# Editing a nanobody against a Priestia copper-binding protein

The nanobody covers a mostly helical patch on a four-helix bundle copper-binding protein from Priestia. Stretches near the two ends of the target chain form this surface, which mixes charged and polar side chains with small nonpolar ones. Every structure and binding effect described here is computed rather than measured.

Target sequence: MTKQECLKALRQCLAACNTCYTECLKEKDINHMRECIKTDRQCAMIVSLTMKTIELEGSFVKETCELCAMVCDQCAKECEKHDPPHCKECAQACKVCAAACRELVA

Starting nanobody: QVQLQESGGGLVQAGGSLRLSCAASAASLEIGRMGWYRQAPGKERAAAAAAYINGITYAADSVKGRFTISRDNAKNTVYLQMNSLKPEDTAVYYCAASLLVRPPRKYWGQGTQVTVSS

Predicted complex (target, then binder):
Amino acid sequence: MTKQECLKALRQCLAACNTCYTECLKEKDINHMRECIKTDRQCAMIVSLTMKTIELEGSFVKETCELCAMVCDQCAKECEKHDPPHCKECAQACKVCAAACRELVA
Amino acid sequence: QVQLQESGGGLVQAGGSLRLSCAASAASLEIGRMGWYRQAPGKERAAAAAAYINGITYAADSVKGRFTISRDNAKNTVYLQMNSLKPEDTAVYYCAASLLVRPPRKYWGQGTQVTVSS
């Protein structure tokens, strides 16, 4: 796993989480989507941090990637509960991202 | 278990083209990443190109613009179109598949020789 390959997975995951967040807010039964919305936002924040940490070649890349992988697993688990395509796409992007982060720092 | 069936290698003149394919037998397993690594004589094995289940593709800088990877998720098959081949592309090309499971599991093909003559 290269840094550039991992960054591609992180960018796609960020885009998928932001899209899922925005589309979930449009659902008629927004209360059904509350946990998905919260998790999408949390995941996007940690994914953004992880991208910046990798790009800076800074301290704590390993710890940040490990946290990102855990948050992405949680987001994928929540999004998989829901039927809309943006939820399924987000779950898949989060699974790919978690695997990439773990492989980068393994 | 995942079984990988590779095809398409061989001998080609510089400037020529080859198409590699790799089909994975993985009935119920989700394959997150499929792609090709290559190992030239005296070199370490390195990723050449990869395709992810969510549509992301990757190509090493040395092959960008010449190699195109594509993936058919329904068939668990990945294709590598190799154009404008150069002698330095001579290597054993290994198909690899990484599962979306924990702990991570990675499977390798047997490798196929690509030889580019001048």

Each design is compared with its parent, the best design up to that point. Target residues are always labelled as such, and all others belong to the binder. Numbering runs sequentially along each chain, without an antibody scheme.

## Design 1

Is E to P at position 30 a help, a hindrance, or neither for binding?

Prediction: A hindrance. In CDR1, E30 forms a salt bridge with target K95, whereas proline makes no lasting contact. Losing the charge pair probably matters, and proline may also constrain the loop. The starting nanobody remains the parent.

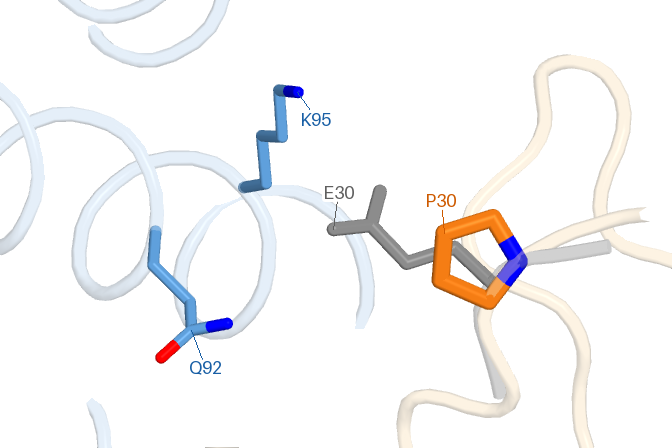
E to P at position 30 with target Q92 and K95, showing the old side chain in gray, the new in orange and target residues in blue. Here and below, any dashes link polar atoms that lie close in one sampled model; only those that persist from model to model count as bonds in the text.

## Design 2

Does R to Y at position 33 make the nanobody bind better?

Prediction: No, it is expected to bind far worse. R33 in CDR1 forms a salt bridge with target E5, which a neutral aromatic ring cannot reproduce. The variant has no reliable placement on the target, so its contacts are unknown.

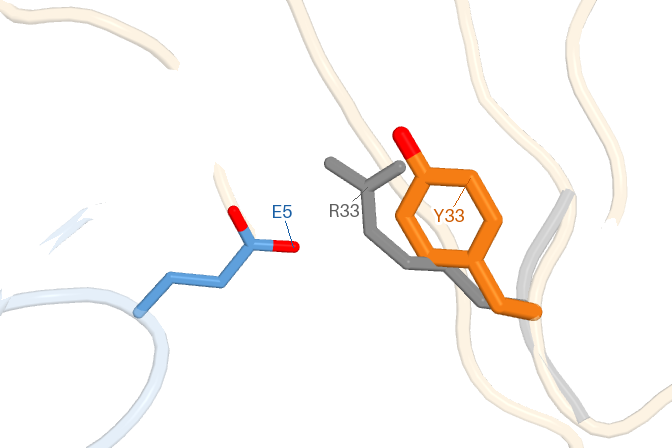
R to Y at position 33, overlaid on the parent's pose, with target E5.

## Design 3

Can a variant with R to H at position 33 and Y to E at position 58 out-bind the parent?

Prediction: No, it falls far short, and its pose is uncertain. In the parent, R33 pairs with target E5 while Y58 in CDR2 rests against the same glutamate. Removing a positive charge and adding a negative one there could cause repulsion, but this design cannot apportion the loss.

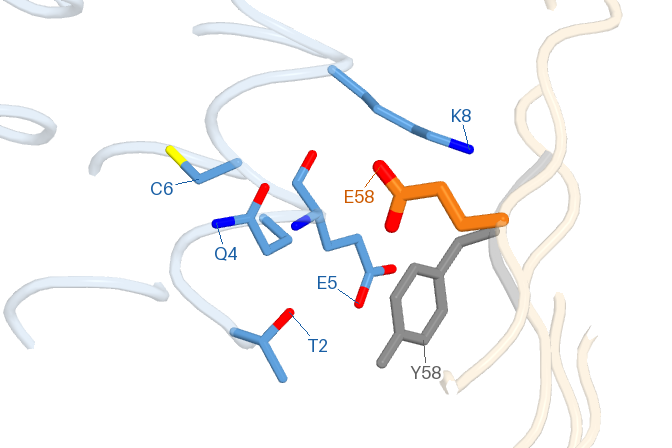
Y to E at position 58, overlaid on the parent's pose, with target T2, Q4, E5, C6 and K8.

## Design 4

What does R to H at position 33 do to binding on its own?

Prediction: It greatly impairs modelled binding, leaving no dependable pose. Histidine is shorter than arginine and mostly uncharged, so it probably cannot sustain the salt bridge to target E5. This edit is damaging even with Y58 intact.

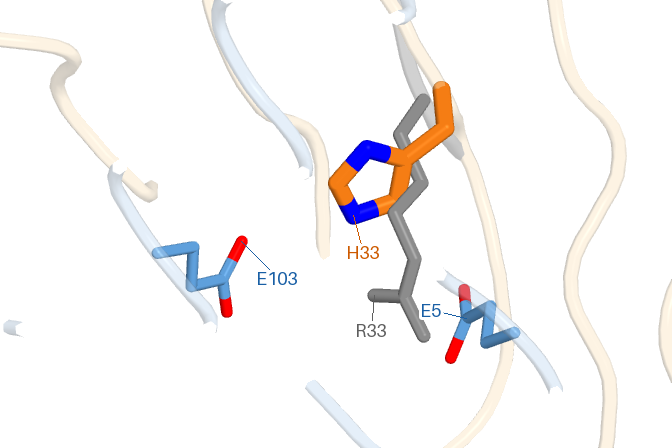
R to H at position 33, overlaid on the parent's pose, with target E5 and E103.

## Design 5

What is the binding outcome of R to L at position 33?

Prediction: A large reduction, with no convincing placement. Leucine offers the carboxylate of target E5 neither a charge nor a hydrogen bond. Nonpolar bulk seems a poor substitute for arginine's charged tip.

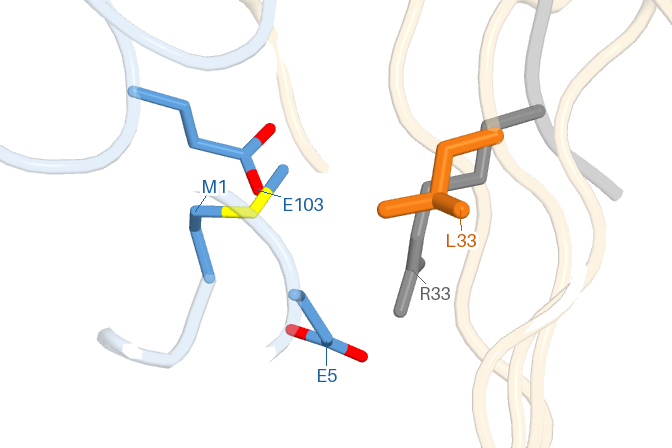
R to L at position 33, with target M1, E5 and E103.

## Design 6

Does I to Q at position 53 help binding, hinder it, or do neither?

Prediction: It hinders it severely. I53 in CDR2 lies against target Q92, and the glutamine variant has no clear pose. A branched nonpolar side chain may support the loop's shape, but that contact alone does not explain so large a loss.

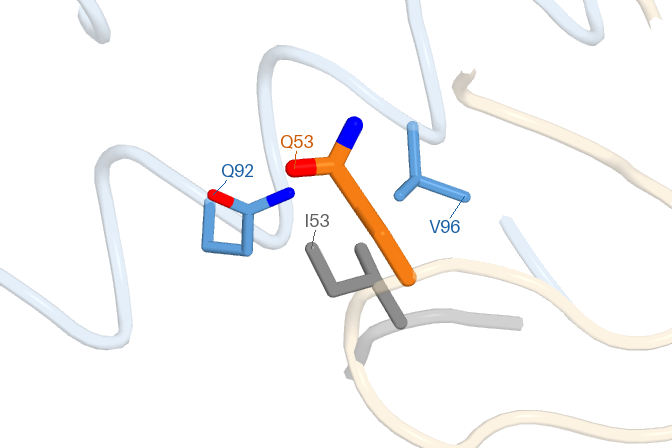
I to Q at position 53, with target Q92 and V96.

## Design 7

Does Y to M at position 52 make the nanobody bind better?

Prediction: Yes, computed binding goes up. Y52 in CDR2 hydrogen-bonds to target E5 and packs against target E5 and V96. Methionine gives up the hydrogen bond, keeps the packing and also reaches target M1 and A9. Its flexible, nonpolar chain may fit this partly hydrophobic spot more easily.

Elsewhere, R33 gains a salt bridge to target E103, Y58 meets target T2 and P104 meets target R102, while N54 loses touch with target Q92. This design becomes the parent.

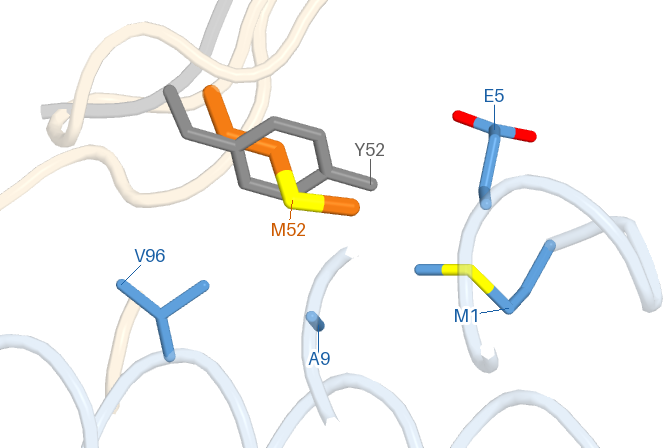
Y to M at position 52, with target M1, E5, A9 and V96.

## Design 8

Can a variant with R to N at position 102 out-bind the parent?

Prediction: Yes, it can. Binder R102 in CDR3 forms a salt bridge with target D73 but also presses against the like-charged target R102. Neutral asparagine loses the bridge and keeps the packing, which suggests that relief from repulsion outweighs the lost attraction. N54 also regains contact with target Q92. N102 is carried forward.

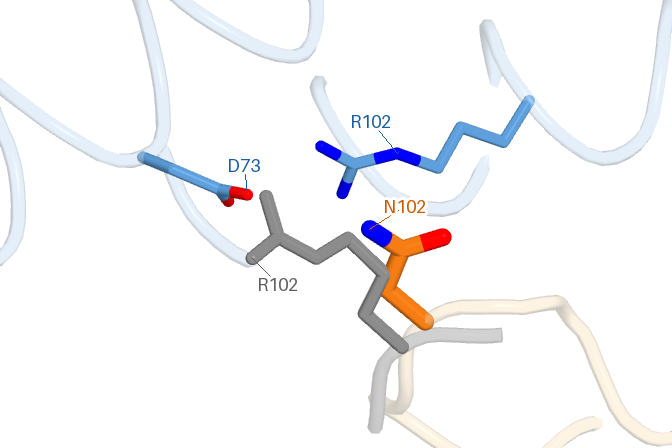
R to N at position 102, with target D73 and R102.

## Design 9

What does S to I at position 98 do to binding?

Prediction: It sharply impairs expected binding. S98 in CDR3 hydrogen-bonds to target E103. Isoleucine lacks the hydroxyl and adds branched bulk, either of which could explain why the variant cannot be placed reliably.

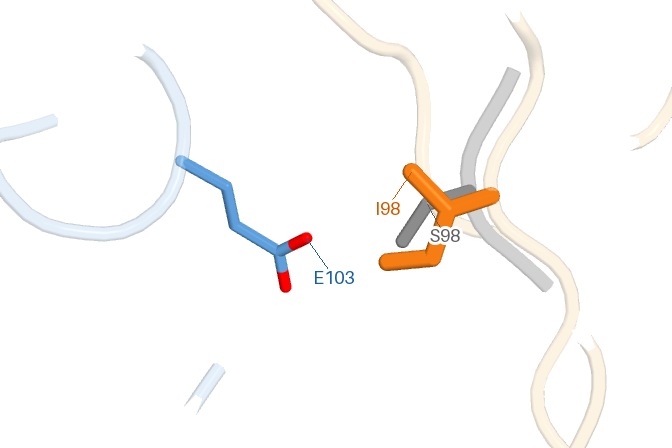
S to I at position 98, with target E103.

## Design 10

What is the binding outcome of L to Y at position 100?

Prediction: A large reduction. L100 in CDR3 only grazes target K95, V96 and A99, while tyrosine packs against them all. These contacts do not explain the loss, and they show that closer packing need not mean a better design.

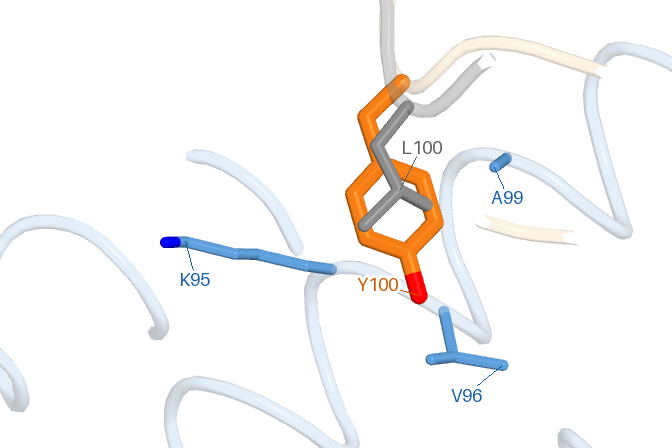
L to Y at position 100, with target K95, V96 and A99.

## Design 11

Taken together, are A to D at position 50 and N to W at position 102 a help, a hindrance, or neither?

Prediction: A major hindrance, with no trustworthy pose. A50 in CDR2 brushes target E5, and N102 rests on target R102. Aspartate might repel the glutamate and tryptophan might crowd the arginine, but neither edit is tested alone.

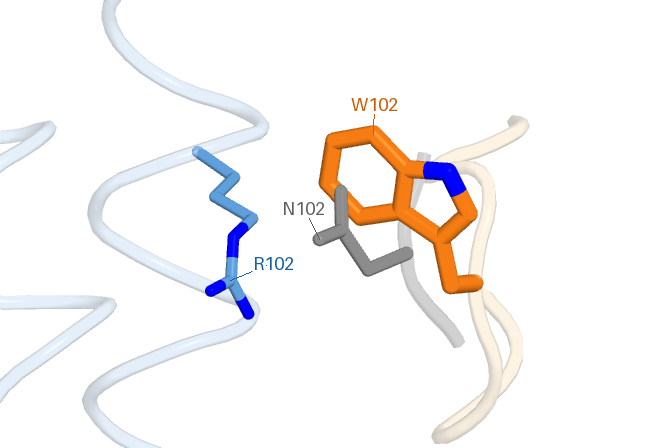
N to W at position 102, overlaid on the parent's pose, with target R102.

## Design 12

Does A to S at position 50 make the nanobody bind better?

Prediction: Yes, modelled binding rises. Serine turns a glancing contact with target E5 into a hydrogen bond, probably because it supplies a donor with little extra bulk. R33 now also packs against target E5, and P104 against target E103, while M52 loses contact with target M1. S50 joins the parent.

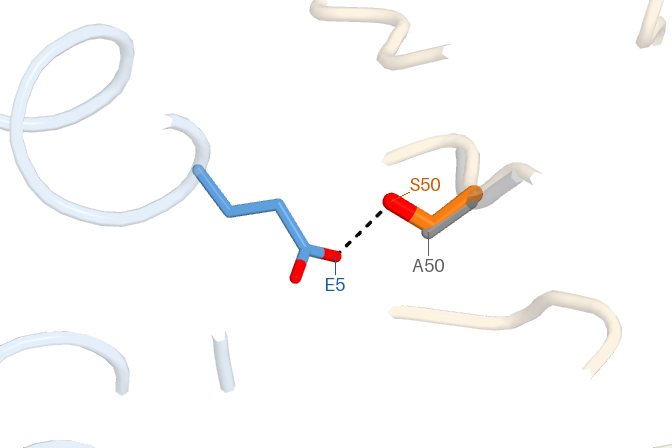
A to S at position 50, with target E5.

## Design 13

Can a variant with K to N at position 106 out-bind the parent?

Prediction: No, it falls far short. K106 in CDR3 forms a salt bridge with target E103. Asparagine has neither lysine's charge nor its reach, a plausible reason why the variant finds no settled pose.

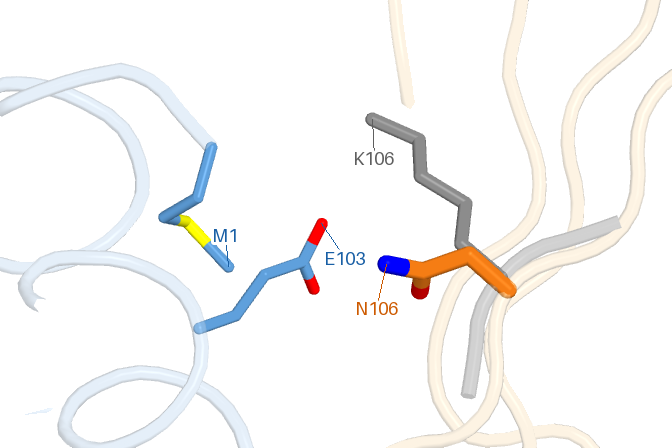
K to N at position 106, overlaid on the parent's pose, with target M1 and E103.

## Design 14

What does S to T at position 50 do to binding?

Prediction: It greatly impairs computed binding. Threonine retains a hydroxyl, yet the hydrogen bond to target E5 gives way to a faint contact. The extra methyl group may keep the hydroxyl from facing its partner.

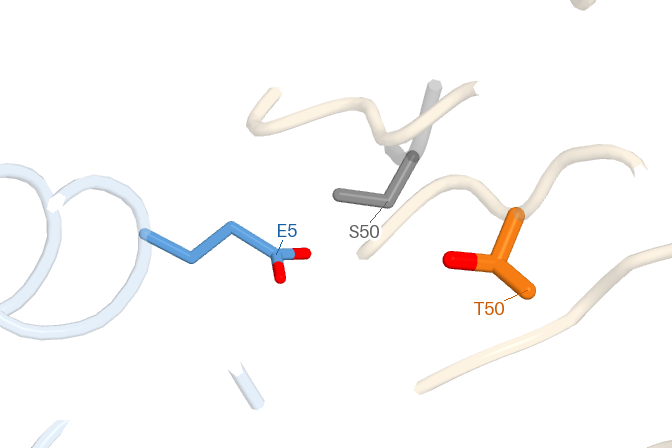
S to T at position 50, with target E5.

## Design 15

What is the binding outcome of R to G at position 33 with S to A at position 98?

Prediction: A large reduction, and the pose is unresolved. In this parent, R33 packs against target M1 and E5 and forms salt bridges with target E5 and E103, while S98 hydrogen-bonds to target E103. Neither replacement can make those polar side-chain contacts, although their separate costs are unknown.

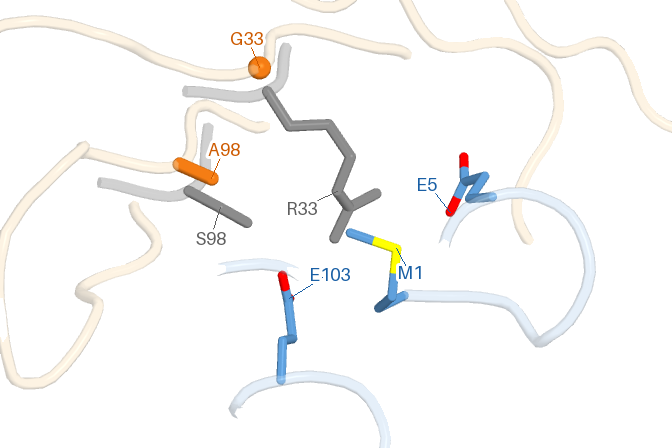
R to G at position 33 and S to A at position 98, with target M1, E5 and E103.

## Design 16

Is R to V at position 33 a help, a hindrance, or neither?

Prediction: A hindrance. Valine only skims target M1 and E5, the salt bridges from this position disappear, and I56 loses contact with target A9. Lost charge again seems the likely cause. The drop is milder than for earlier replacements here, but the single edits among those have a different parent.

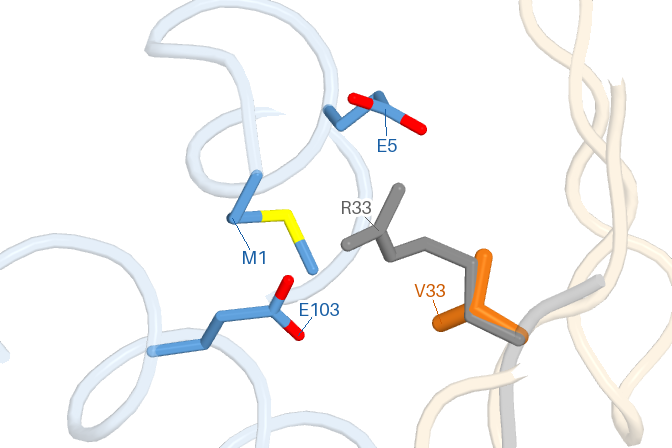
R to V at position 33, with target M1, E5 and E103.

## Design 17

Do M to F at position 52 and N to T at position 54 together make the nanobody bind better?

Prediction: Yes, expected binding goes up. F52 keeps methionine's contacts with target E5 and V96 and trades target A9 for target M1. Also in CDR2, T54 keeps asparagine's packing against target Q92 and V96 and adds target Q12, through both packing and hydrogen bonding that includes a backbone bond. Y58 gains contact with target K8, while I56 loses target A9.

The new bonds may contribute, as may the nonpolar ring, but neither edit can be credited alone. Both are carried forward.

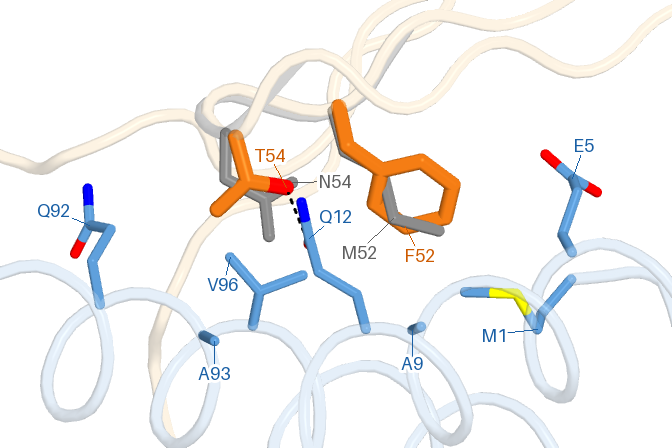
M to F at position 52 and N to T at position 54, with target M1, E5, A9, Q12, Q92, A93 and V96.

## Design 18

Can a variant with I to Y at position 56 out-bind the parent?

Prediction: No, it falls far short. I56 in CDR2 lies against target K8 and Q12, and tyrosine keeps only the latter. The backbone hydrogen bond between T54 and target Q12 is lost, as are the contacts of F52 with target M1 and Y58 with target K8. Although F52 gains target A9 and I53 gains target Q92, the larger ring appears to disturb the loop's fit.

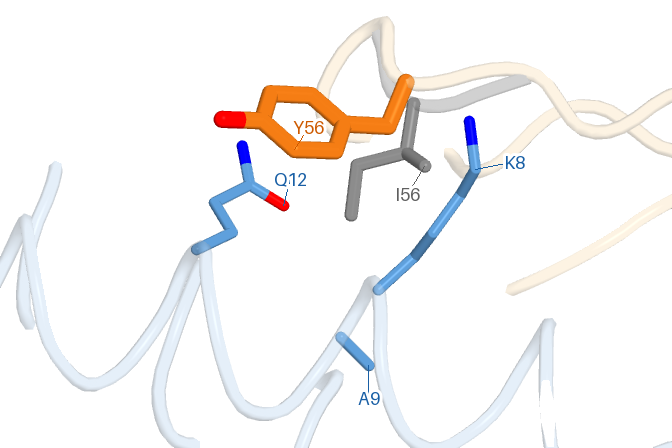
I to Y at position 56, with target K8, A9 and Q12.

## What this target wants from a binder

Design 17 is the best overall and is predicted to bind far better than the start, with a confidently modelled interface. It differs from the start by carrying S50, F52, T54 and N102.

Final nanobody: QVQLQESGGGLVQAGGSLRLSCAASAASLEIGRMGWYRQAPGKERAAAASAFITGITYAADSVKGRFTISRDNAKNTVYLQMNSLKPEDTAVYYCAASLLVNPPRKYWGQGTQVTVSS

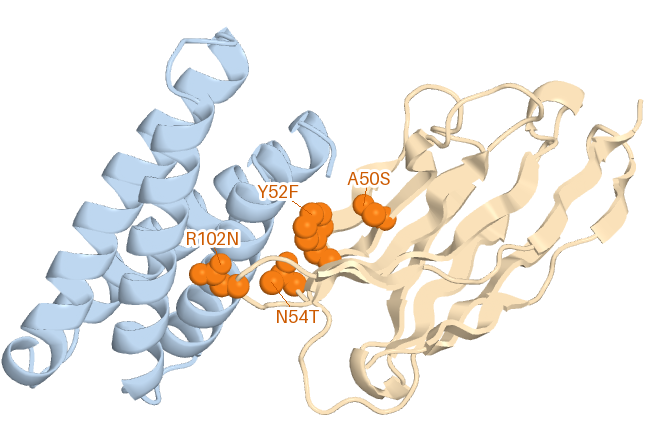
The whole final complex, with the target in pale blue, the binder in pale orange and side chains that differ from the start as orange spheres.

The predictions favor positive charges and small hydrogen-bond donors around target E5 and E103. R33 bridges both glutamates, S50 bonds to the first, and S98 and K106 engage the second. Opposite target R102, they prefer neutral asparagine to another arginine, with P104 packing alongside.

Across the rest of the patch, they favor a nonpolar side chain at position 52, best as phenylalanine combined with T54, which bonds to target Q12. Isoleucine is preferred at positions 53 and 56 and leucine at 100, while the ring of Y58 covers the start of the target chain.

The predictions argue against removing the charges at 33 and 106, putting branched side chains at 50 or 98, or placing tyrosine at 56 or 100. They also disfavor proline at 30 and glutamine at 53.